# Reshaping a minibinder against an archaeal PIN family protein

The target is a putative toxin-antitoxin system toxin component of the PIN family, from Euryarchaeota: MRIFIDANILISGIVFEGNEREFLKKSISKEIQLVSSEDAINEVSKIIEMKFPEFINLYYELLTILDIEIISRKKYKNRIKDYTMIRDKNDRHILASAAEGKCGYIATGDKDLLVLIEYENIKIVNVRSLMKSLNI

The starting design is an 85-residue minibinder: QNLTIEDGIGILGGVFFDKNGKEISGSPEFEANKKEVLEVAFDVLFEKSALAQRPVTEEEVKEFFAKAKKKLDEKLKEVLEKEAQ

Computed backbone of the complex, before any changes:
Amino acid sequence: MRIFIDANILISGIVFEGNEREFLKKSISKEIQLVSSEDAINEVSKIIEMKFPEFINLYYELLTILDIEIISRKKYKNRIKDYTMIRDKNDRHILASAAEGKCGYIATGDKDLLVLIEYENIKIVNVRSLMKSLNI
Amino acid sequence: QNLTIEDGIGILGGVFFDKNGKEISGSPEFEANKKEVLEVAFDVLFEKSALAQRPVTEEEVKEFFAKAKKKLDEKLKEVLEKEAQ
Repeated sequence: MRIFIDANILISGIVFEGNEREFLKKSISKEIQLVSSEDAINEVSKIIEMKFPEFINLYYELLTILDIEIISRKKYKNRIKDYTMIRDKNDRHILASAAEGKCGYIATGDKDLLVLIEYENIKIVNVRSLMKSLNI
Repeated sequence: QNLTIEDGIGILGGVFFDKNGKEISGSPEFEANKKEVLEVAFDVLFEKSALAQRPVTEEEVKEFFAKAKKKLDEKLKEVLEKEAQ
């Protein structure tokens, strides 16, 4: 099962105890392939370094065990502008990269994405609902 | 930078090593089951991060690594016993 995670899911799981952290943990031992984008991972790295530097070592260590598939920007960059249904153009890479990565789900807290419910057979859900539907 | 099991089994970048430094690898079933050990390692990494963010005594550090080692050794023993079956 291929599940796209945005930058906020990864940051929240690293910095705060909660559903995001539990989801990342359970993804290790379940039949789950975490997917993200080059844009999202660059954003995580920048935010951790600037706002949460005490977590930088944890972040790098977690990357060695989470096995996140990172979709290269060159694979989706030319199609980002086609996703005009997303109001915040800074989030359009999420749909473009998730489609390129053949994800069945996008896990996000972004209301502009969540309102779509589904796009091209990609289910857009919050982490709490996704964990319930997967019984994890 | 990576978490290690001090009693001769180590984990480095998701790869397991015996006490001689030789990589432990096995059947596809073992490779799948070792992910359960990595789930325990996930928790240990967060505890390590919390420890690193506050003043601690030498004794607290020793107790942390002893507890972490016990958790990882017990899970790894379970995984290895499954492979032997």

The site is mostly helical. The target's Ile14, Leu24, Ile28, Leu58, Leu62, Ile65 and Leu66 form a hydrophobic patch, bordered by its charged Arg21, Lys25, Lys26, Glu54 and Glu61. The binder's first helix lies across it, with Phe42 and Phe46 on the patch and Asp43 and Lys48 forming salt bridges.

All structures and outcomes here come from computed predictions, not from measurements of binding. Each step mutates the parent, the best design so far. Residues belong to the binder unless identified as the target's.

## Step 1

What happens with valine in place of Gly13, tryptophan in place of Glu39 and leucine in place of Ser49?

Result: Predicted binding is greatly reduced. In the parent, Glu39 rests against target Lys25 and hydrogen-bonds to target Ser29. Bulky tryptophan may suit this polar edge poorly, but the variant cannot be placed reliably, so the cause stays open.

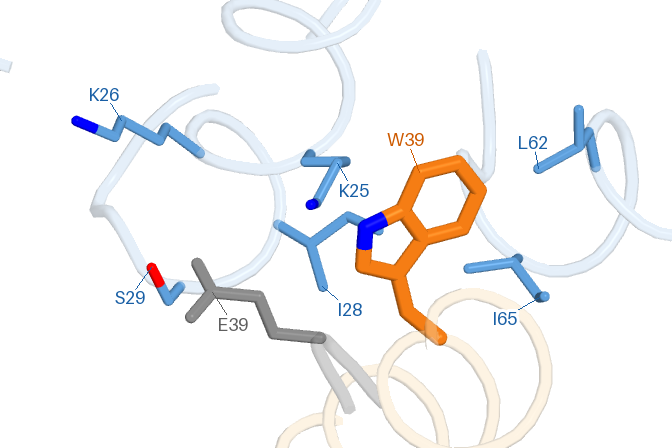
Tryptophan in place of Glu39 near target Lys25 and Ser29, with the old side chain gray, the new one orange and target residues blue. Here and below, any dashes link polar atoms that lie close in one sampled model; the text goes by what most predictions agree on, which may be fewer bonds.

## Step 2

How does the helix fare with isoleucine in place of each of Leu38, Phe46 and Gln53?

Result: The mutations are predicted to impair binding severely, and no dependable complex emerges. Phe46 normally reaches the target's Ile14, Arg21, Leu58 and Leu62. Isoleucine is also hydrophobic, but its shorter, branched shape may not span that surface.

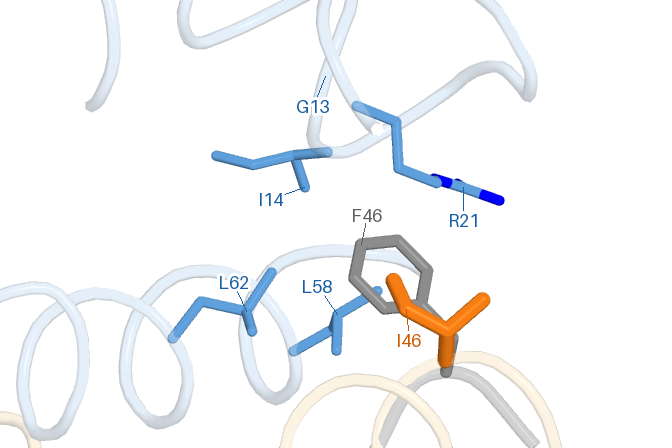
Isoleucine in place of Phe46, with target Ile14, Arg21, Leu58 and Leu62.

## Step 3

What follows from glycine in place of Asn2, lysine in place of both Glu6 and Phe17, and histidine in place of Ser49?

Result: Predicted binding is greatly improved, and this design becomes the parent. On the helix, Ser49 touches only target Leu58, whereas the larger histidine also reaches target Glu54 and Phe55. Glu39 gains a salt bridge to target Lys26, while Lys35 and Gln53 lose packing against target Ile28 and Glu54, respectively. The other three mutations make no lasting target contact, but their contribution cannot be separated from the histidine's.

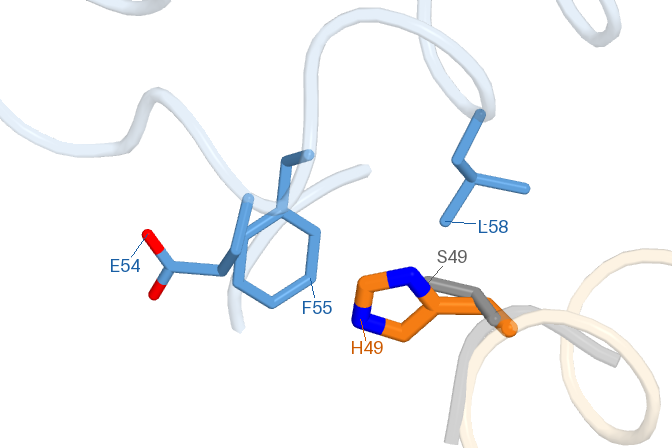
Histidine in place of Ser49, beside target Glu54, Phe55 and Leu58.

## Step 4

What about valine in place of Ala41, leucine in place of both Phe42 and Asp43, and aspartate in place of His49?

Result: Predicted binding falls sharply, leaving the binder's position uncertain. Leucine cannot keep Asp43's salt bridge to target Lys25, and at position 42 it probably covers less of the hydrophobic patch than the ring does.

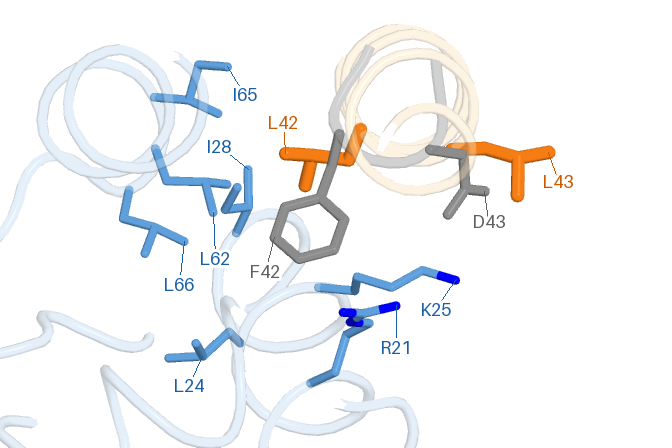
Leucine in place of both Phe42 and Asp43, near target Leu24, Lys25 and Ile28.

## Step 5

What is the effect of alanine in place of Leu3, valine in place of Ile5, glutamine in place of Ile11 and tyrosine in place of Phe46?

Result: Predicted binding is reduced. Tyr46 adds hydrogen bonds to target Arg21 and the backbone of target Gly13 and Ile14. On the second strand, however, Gln11 loses isoleucine's packing against target Thr64 and Ile65. That loss, or the cost of burying a hydroxyl, may outweigh the new bonds.

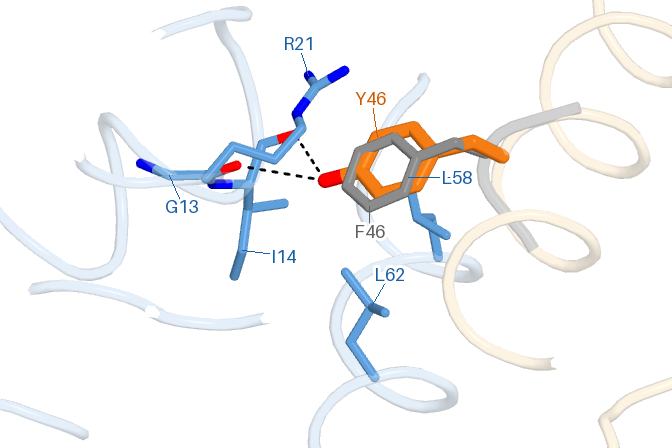
Tyrosine in place of Phe46, with target Gly13, Ile14 and Arg21.

## Step 6

How does the parent respond to histidine in place of both Ile5 and Gln53, valine in place of Ala41 and isoleucine in place of His49?

Result: This set is predicted to impair binding greatly. Ile49 keeps contact with target Phe55 and Leu58 but not target Glu54, and Glu39's salt bridge to target Lys26 disappears. New packing of His53 against target Phe55 apparently does not compensate.

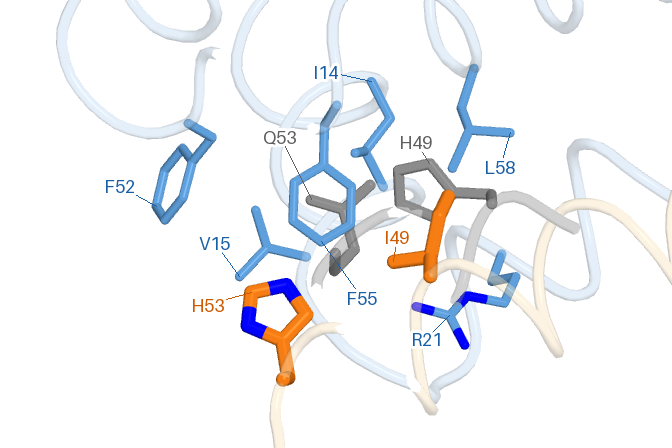
Isoleucine in place of His49 and histidine in place of Gln53 near target Phe55 and Leu58, with the parent overlaid on the new pose.

## Step 7

What comes of threonine in place of Leu3, aspartate in place of Glu39 and methionine in place of Phe46?

Result: Predicted binding drops steeply, and the binder shifts. Aspartate keeps the charge but is one carbon shorter, which may explain the lost bonds to target Lys26 and Ser29. Flexible Met46 also gives up the ring's contact with target Ile14.

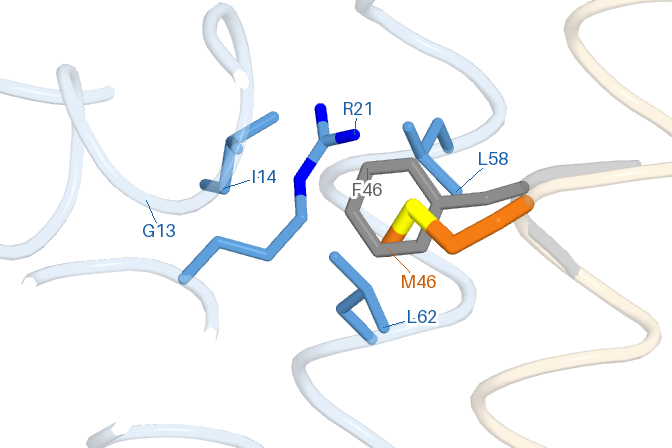
Methionine in place of Phe46, near target Ile14, Arg21, Leu58 and Leu62.

## Step 8

What if the helix carries isoleucine in place of Lys35, aspartate in place of Ala41, valine in place of Phe42 and methionine in place of Leu45?

Result: Predicted binding is much reduced, with no trustworthy arrangement to inspect. Valine probably leaves part of Phe42's space empty, and Asp41 would bring a charge close to the target's hydrophobic Ile65.

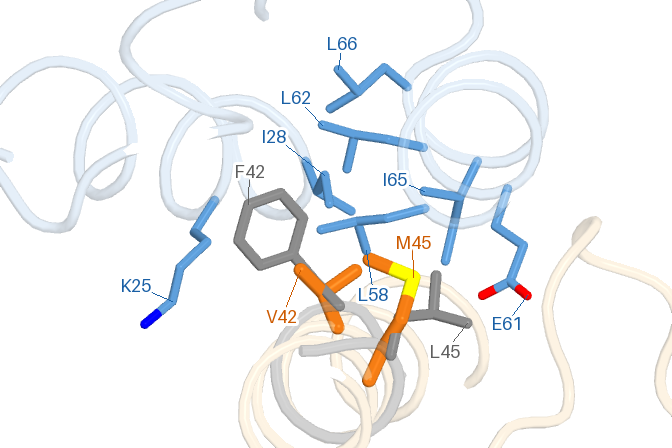
Valine in place of Phe42 and methionine in place of Leu45, with target Ile28, Glu61 and Ile65.

## Step 9

What happens with leucine in place of both Ile5 and Lys35, tyrosine in place of Glu39 and valine in place of Leu45?

Result: The combination is predicted to impair binding. Leu35 and Val45 touch more target residues than their predecessors, but Tyr39 trades the bonds to target Lys26 and Ser29 for contact with target Ile28. Wider packing seems a poor substitute for those polar links.

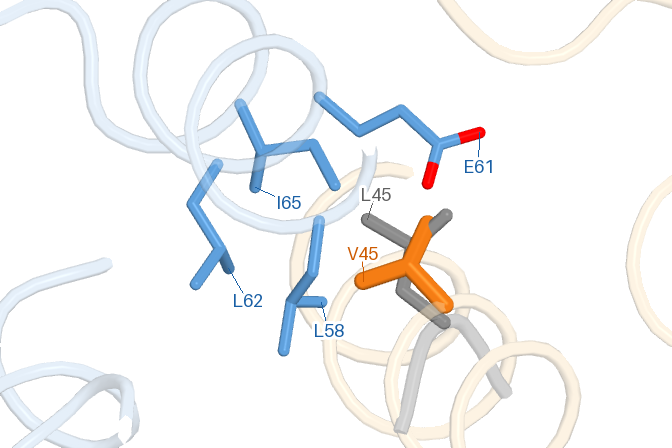
Valine in place of Leu45, beside target Leu58, Glu61, Leu62 and Ile65.

## Step 10

How does the design fare with glutamate in place of Phe42, aspartate in place of Phe46, tyrosine in place of Lys48 and valine in place of His49?

Result: Predicted binding is severely reduced, and the binder finds no convincing position. Both central rings become acids, which are probably costly to bury against the target's leucines. Tyrosine also lacks the charge for Lys48's salt bridge to target Glu61.

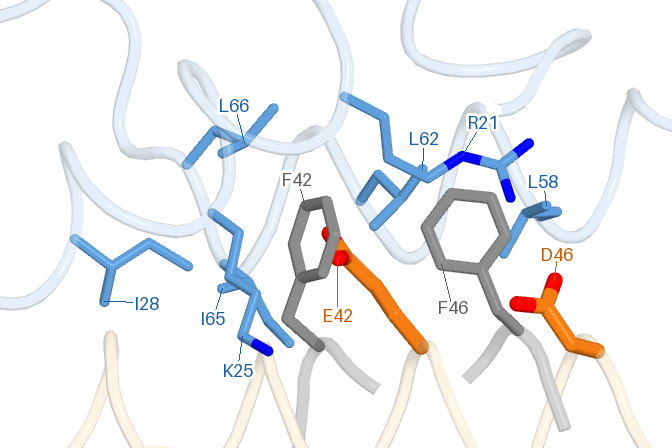
Glutamate in place of Phe42 and aspartate in place of Phe46, overlaid on the parent's pose near target Arg21, Ile28 and Leu62.

## Step 11

What about leucine in place of Ile5, phenylalanine in place of Lys35, asparagine in place of Glu39 and tyrosine in place of Gln53?

Result: Together they are predicted to impair binding greatly. Asn39 and Tyr53 hydrogen-bond to the target backbone at Ile28 and Glu54, respectively, and Phe35 spreads from target Ile28 to Lys30. Yet neutral Asn39 loses the salt bridge to target Lys26, and Phe42 loses packing against target Leu66, losses that may matter more.

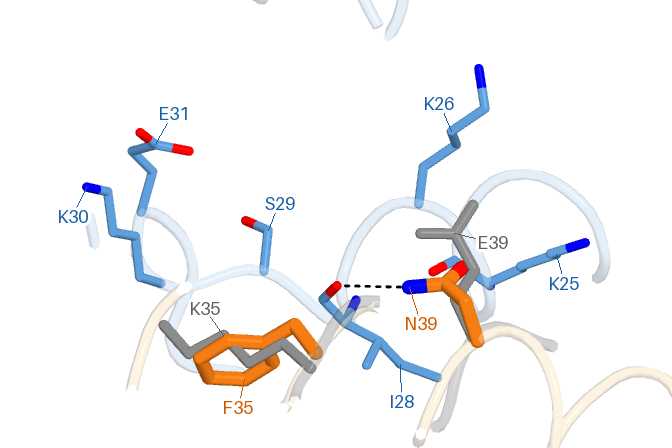
Asparagine in place of Glu39 and phenylalanine in place of Lys35, near target Lys26, Ile28, Ser29 and Lys30.

## Step 12

What follows from tyrosine in place of both Asp43 and Phe46, with alanine in place of Leu45?

Result: Predicted binding is reduced. Tyr46 makes the same hydrogen bonds as in step 5, but Tyr43 forfeits the salt bridge to target Lys25, and small Ala45 only grazes target Glu61 and Ile65, where leucine packs. The effect of Tyr46 alone remains unknown.

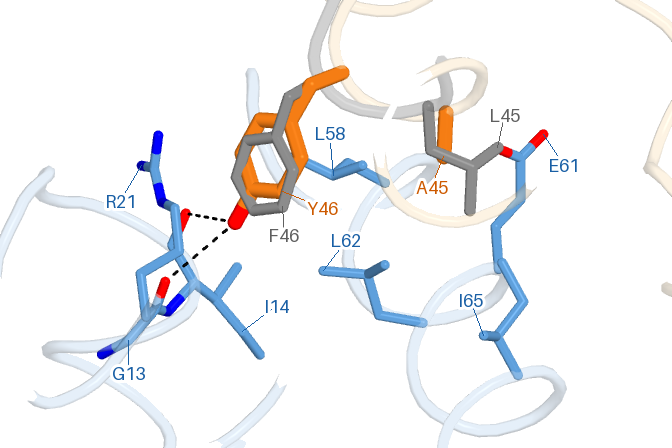
Tyrosine in place of Phe46 and alanine in place of Leu45, with target Ile14, Arg21, Glu61 and Ile65.

## Step 13

What is the effect of histidine in place of Ile5, asparagine in place of Gly13, alanine in place of Phe46 and glutamate in place of Lys48?

Result: Predicted binding falls far below the parent's. Ala46 merely brushes target Arg21 and Leu58, likely leaving a gap. Reversing the charge at position 48 removes the salt bridge to target Glu61 and may add repulsion.

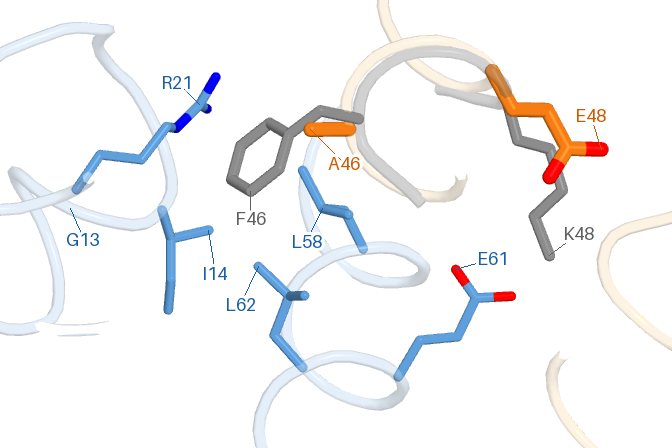
Alanine in place of Phe46 and glutamate in place of Lys48, near target Arg21, Leu58 and Glu61.

## Step 14

What comes of lysine in place of Ile11, asparagine in place of Gly13, isoleucine in place of Leu38 and leucine in place of Ala41?

Result: Predicted binding is greatly reduced, and no reliable complex is obtained. Ile11 on the second strand and Leu38 and Ala41 on the helix all lie near target Ile65. Added charge or bulk may disrupt this hydrophobic junction.

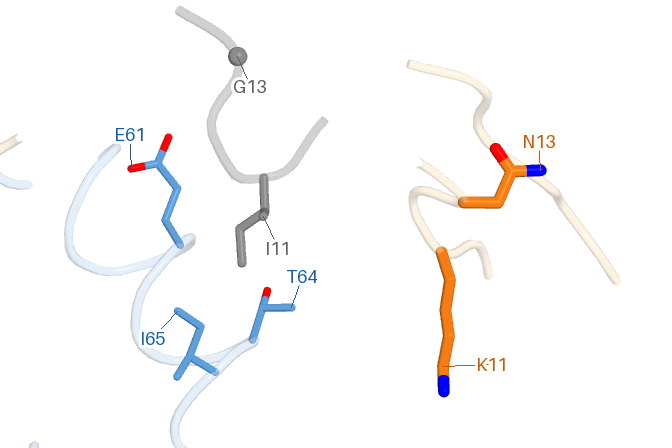
Lysine in place of Ile11 and asparagine in place of Gly13, overlaid on the parent's pose beside target Glu61, Thr64 and Ile65.

## Step 15

How does the parent respond to valine in place of Leu3, methionine in place of Pro28 and asparagine in place of His49?

Result: The mutations are predicted to improve binding greatly, and all three pass into the new parent. On the first strand, Leu3 only skims target Ile65, whereas valine, a good strand former, settles against target Glu61 and Thr64. Asn49 keeps only target Leu58, but Gln53 now meets target Glu54 and hydrogen-bonds to its backbone, perhaps using the freed room. Met28, on the third strand, makes no persistent target contact. No single mutation can take the credit.

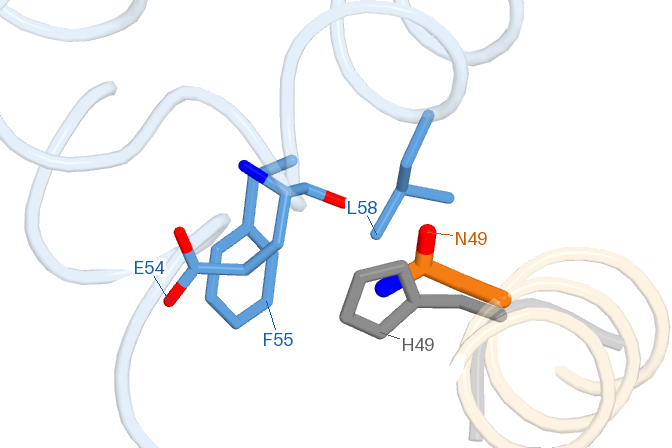
Asparagine in place of His49, with target Glu54, Phe55 and Leu58.

## Step 16

What if the helix has valine in place of Leu38, glutamine in place of Phe42 and lysine in place of Gln53?

Result: Predicted binding is sharply reduced, and the binder's placement is unclear. Polar glutamine probably suits target Leu24, Ile28 and Leu62 poorly, although the other two mutations may contribute.

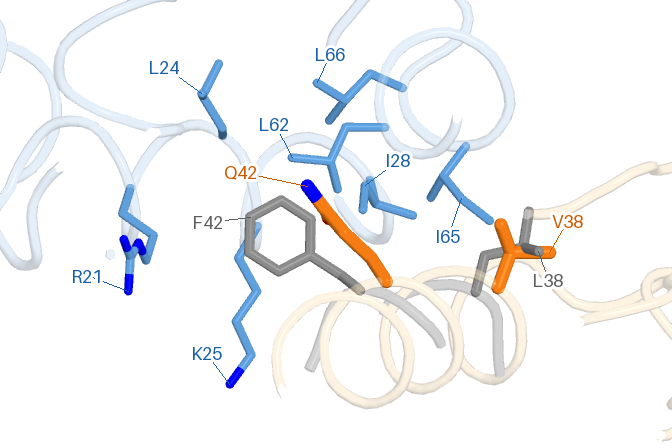
Glutamine in place of Phe42 and valine in place of Leu38, overlaid on the parent's pose near target Leu24, Ile28 and Ile65.

## Step 17

What happens with aspartate in place of Glu39, valine in place of Phe42, methionine in place of Leu45 and glutamate in place of Phe46?

Result: These helix mutations are predicted to impair binding severely. There is no credible complex to examine, but losing both rings and bringing an acid to the hydrophobic patch is a plausible cause.

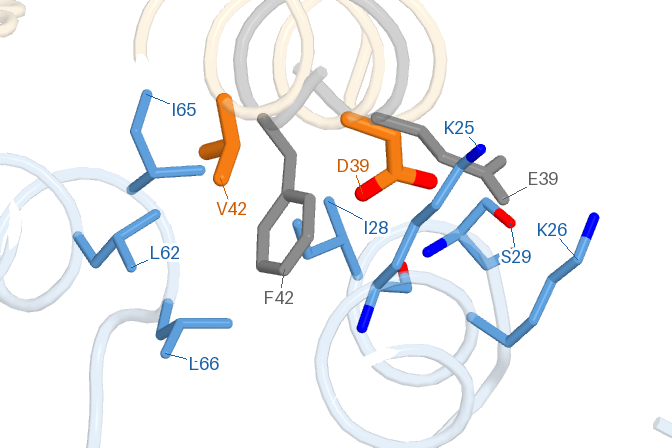
Valine in place of Phe42 and aspartate in place of Glu39, overlaid on the parent's pose near target Lys26, Ile28 and Ser29.

## Step 18

What about phenylalanine in place of Gln1, tyrosine in place of Lys35, aspartate in place of Glu36 and arginine in place of Lys48?

Result: Predicted binding is reduced. Arg48 preserves the salt bridge to target Glu61, and Tyr35 adds contact with target Lys30. However, Asp36 no longer brushes target Ser29, and both Glu39 and Gln53 lose their hydrogen bonds to the target, which may explain the decline.

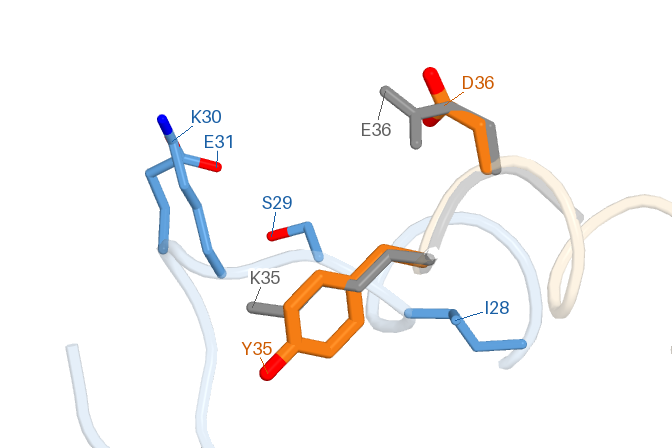
Tyrosine in place of Lys35 and aspartate in place of Glu36, beside target Ile28, Ser29 and Lys30.

## What does this target want from a binder?

The best design comes from step 15, with predicted binding greatly improved over the start: QGVTIKDGIGILGGVFKDKNGKEISGSMEFEANKKEVLEVAFDVLFEKNALAQRPVTEEEVKEFFAKAKKKLDEKLKEVLEKEAQ

It carries Gly2, Lys6 and Lys17 from step 3, and Val3, Met28 and Asn49 from step 15.

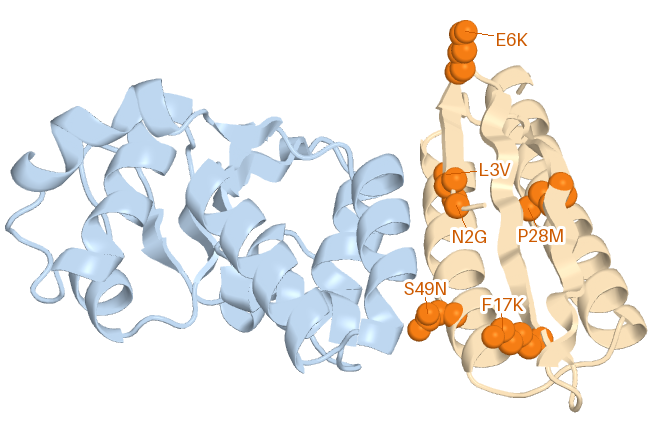
The final complex, with the target pale blue, the binder pale orange and side chains that differ from the start as orange spheres.

Because every step combines mutations, preferences at single positions are inferences. The predictions favor a helix with phenylalanines at 42 and 46 covering the hydrophobic patch, supported by Leu45. Around them they favor complementary charges: a full-length glutamate at 39 for target Lys26 and Ser29, an acid at 43 for target Lys25, and a positive side chain at 48 for target Glu61.

At the edges, the favored combination has a compact polar asparagine at 49 and a glutamine at 53 reaching the backbone of target Glu54. On the strands, branched hydrophobic residues at 3, 5 and 11 suit the surface around target Thr64.

The predictions argue against small, polar or charged replacements for the two rings, added charge near target Ile65, and trading the surrounding salt bridges for extra packing.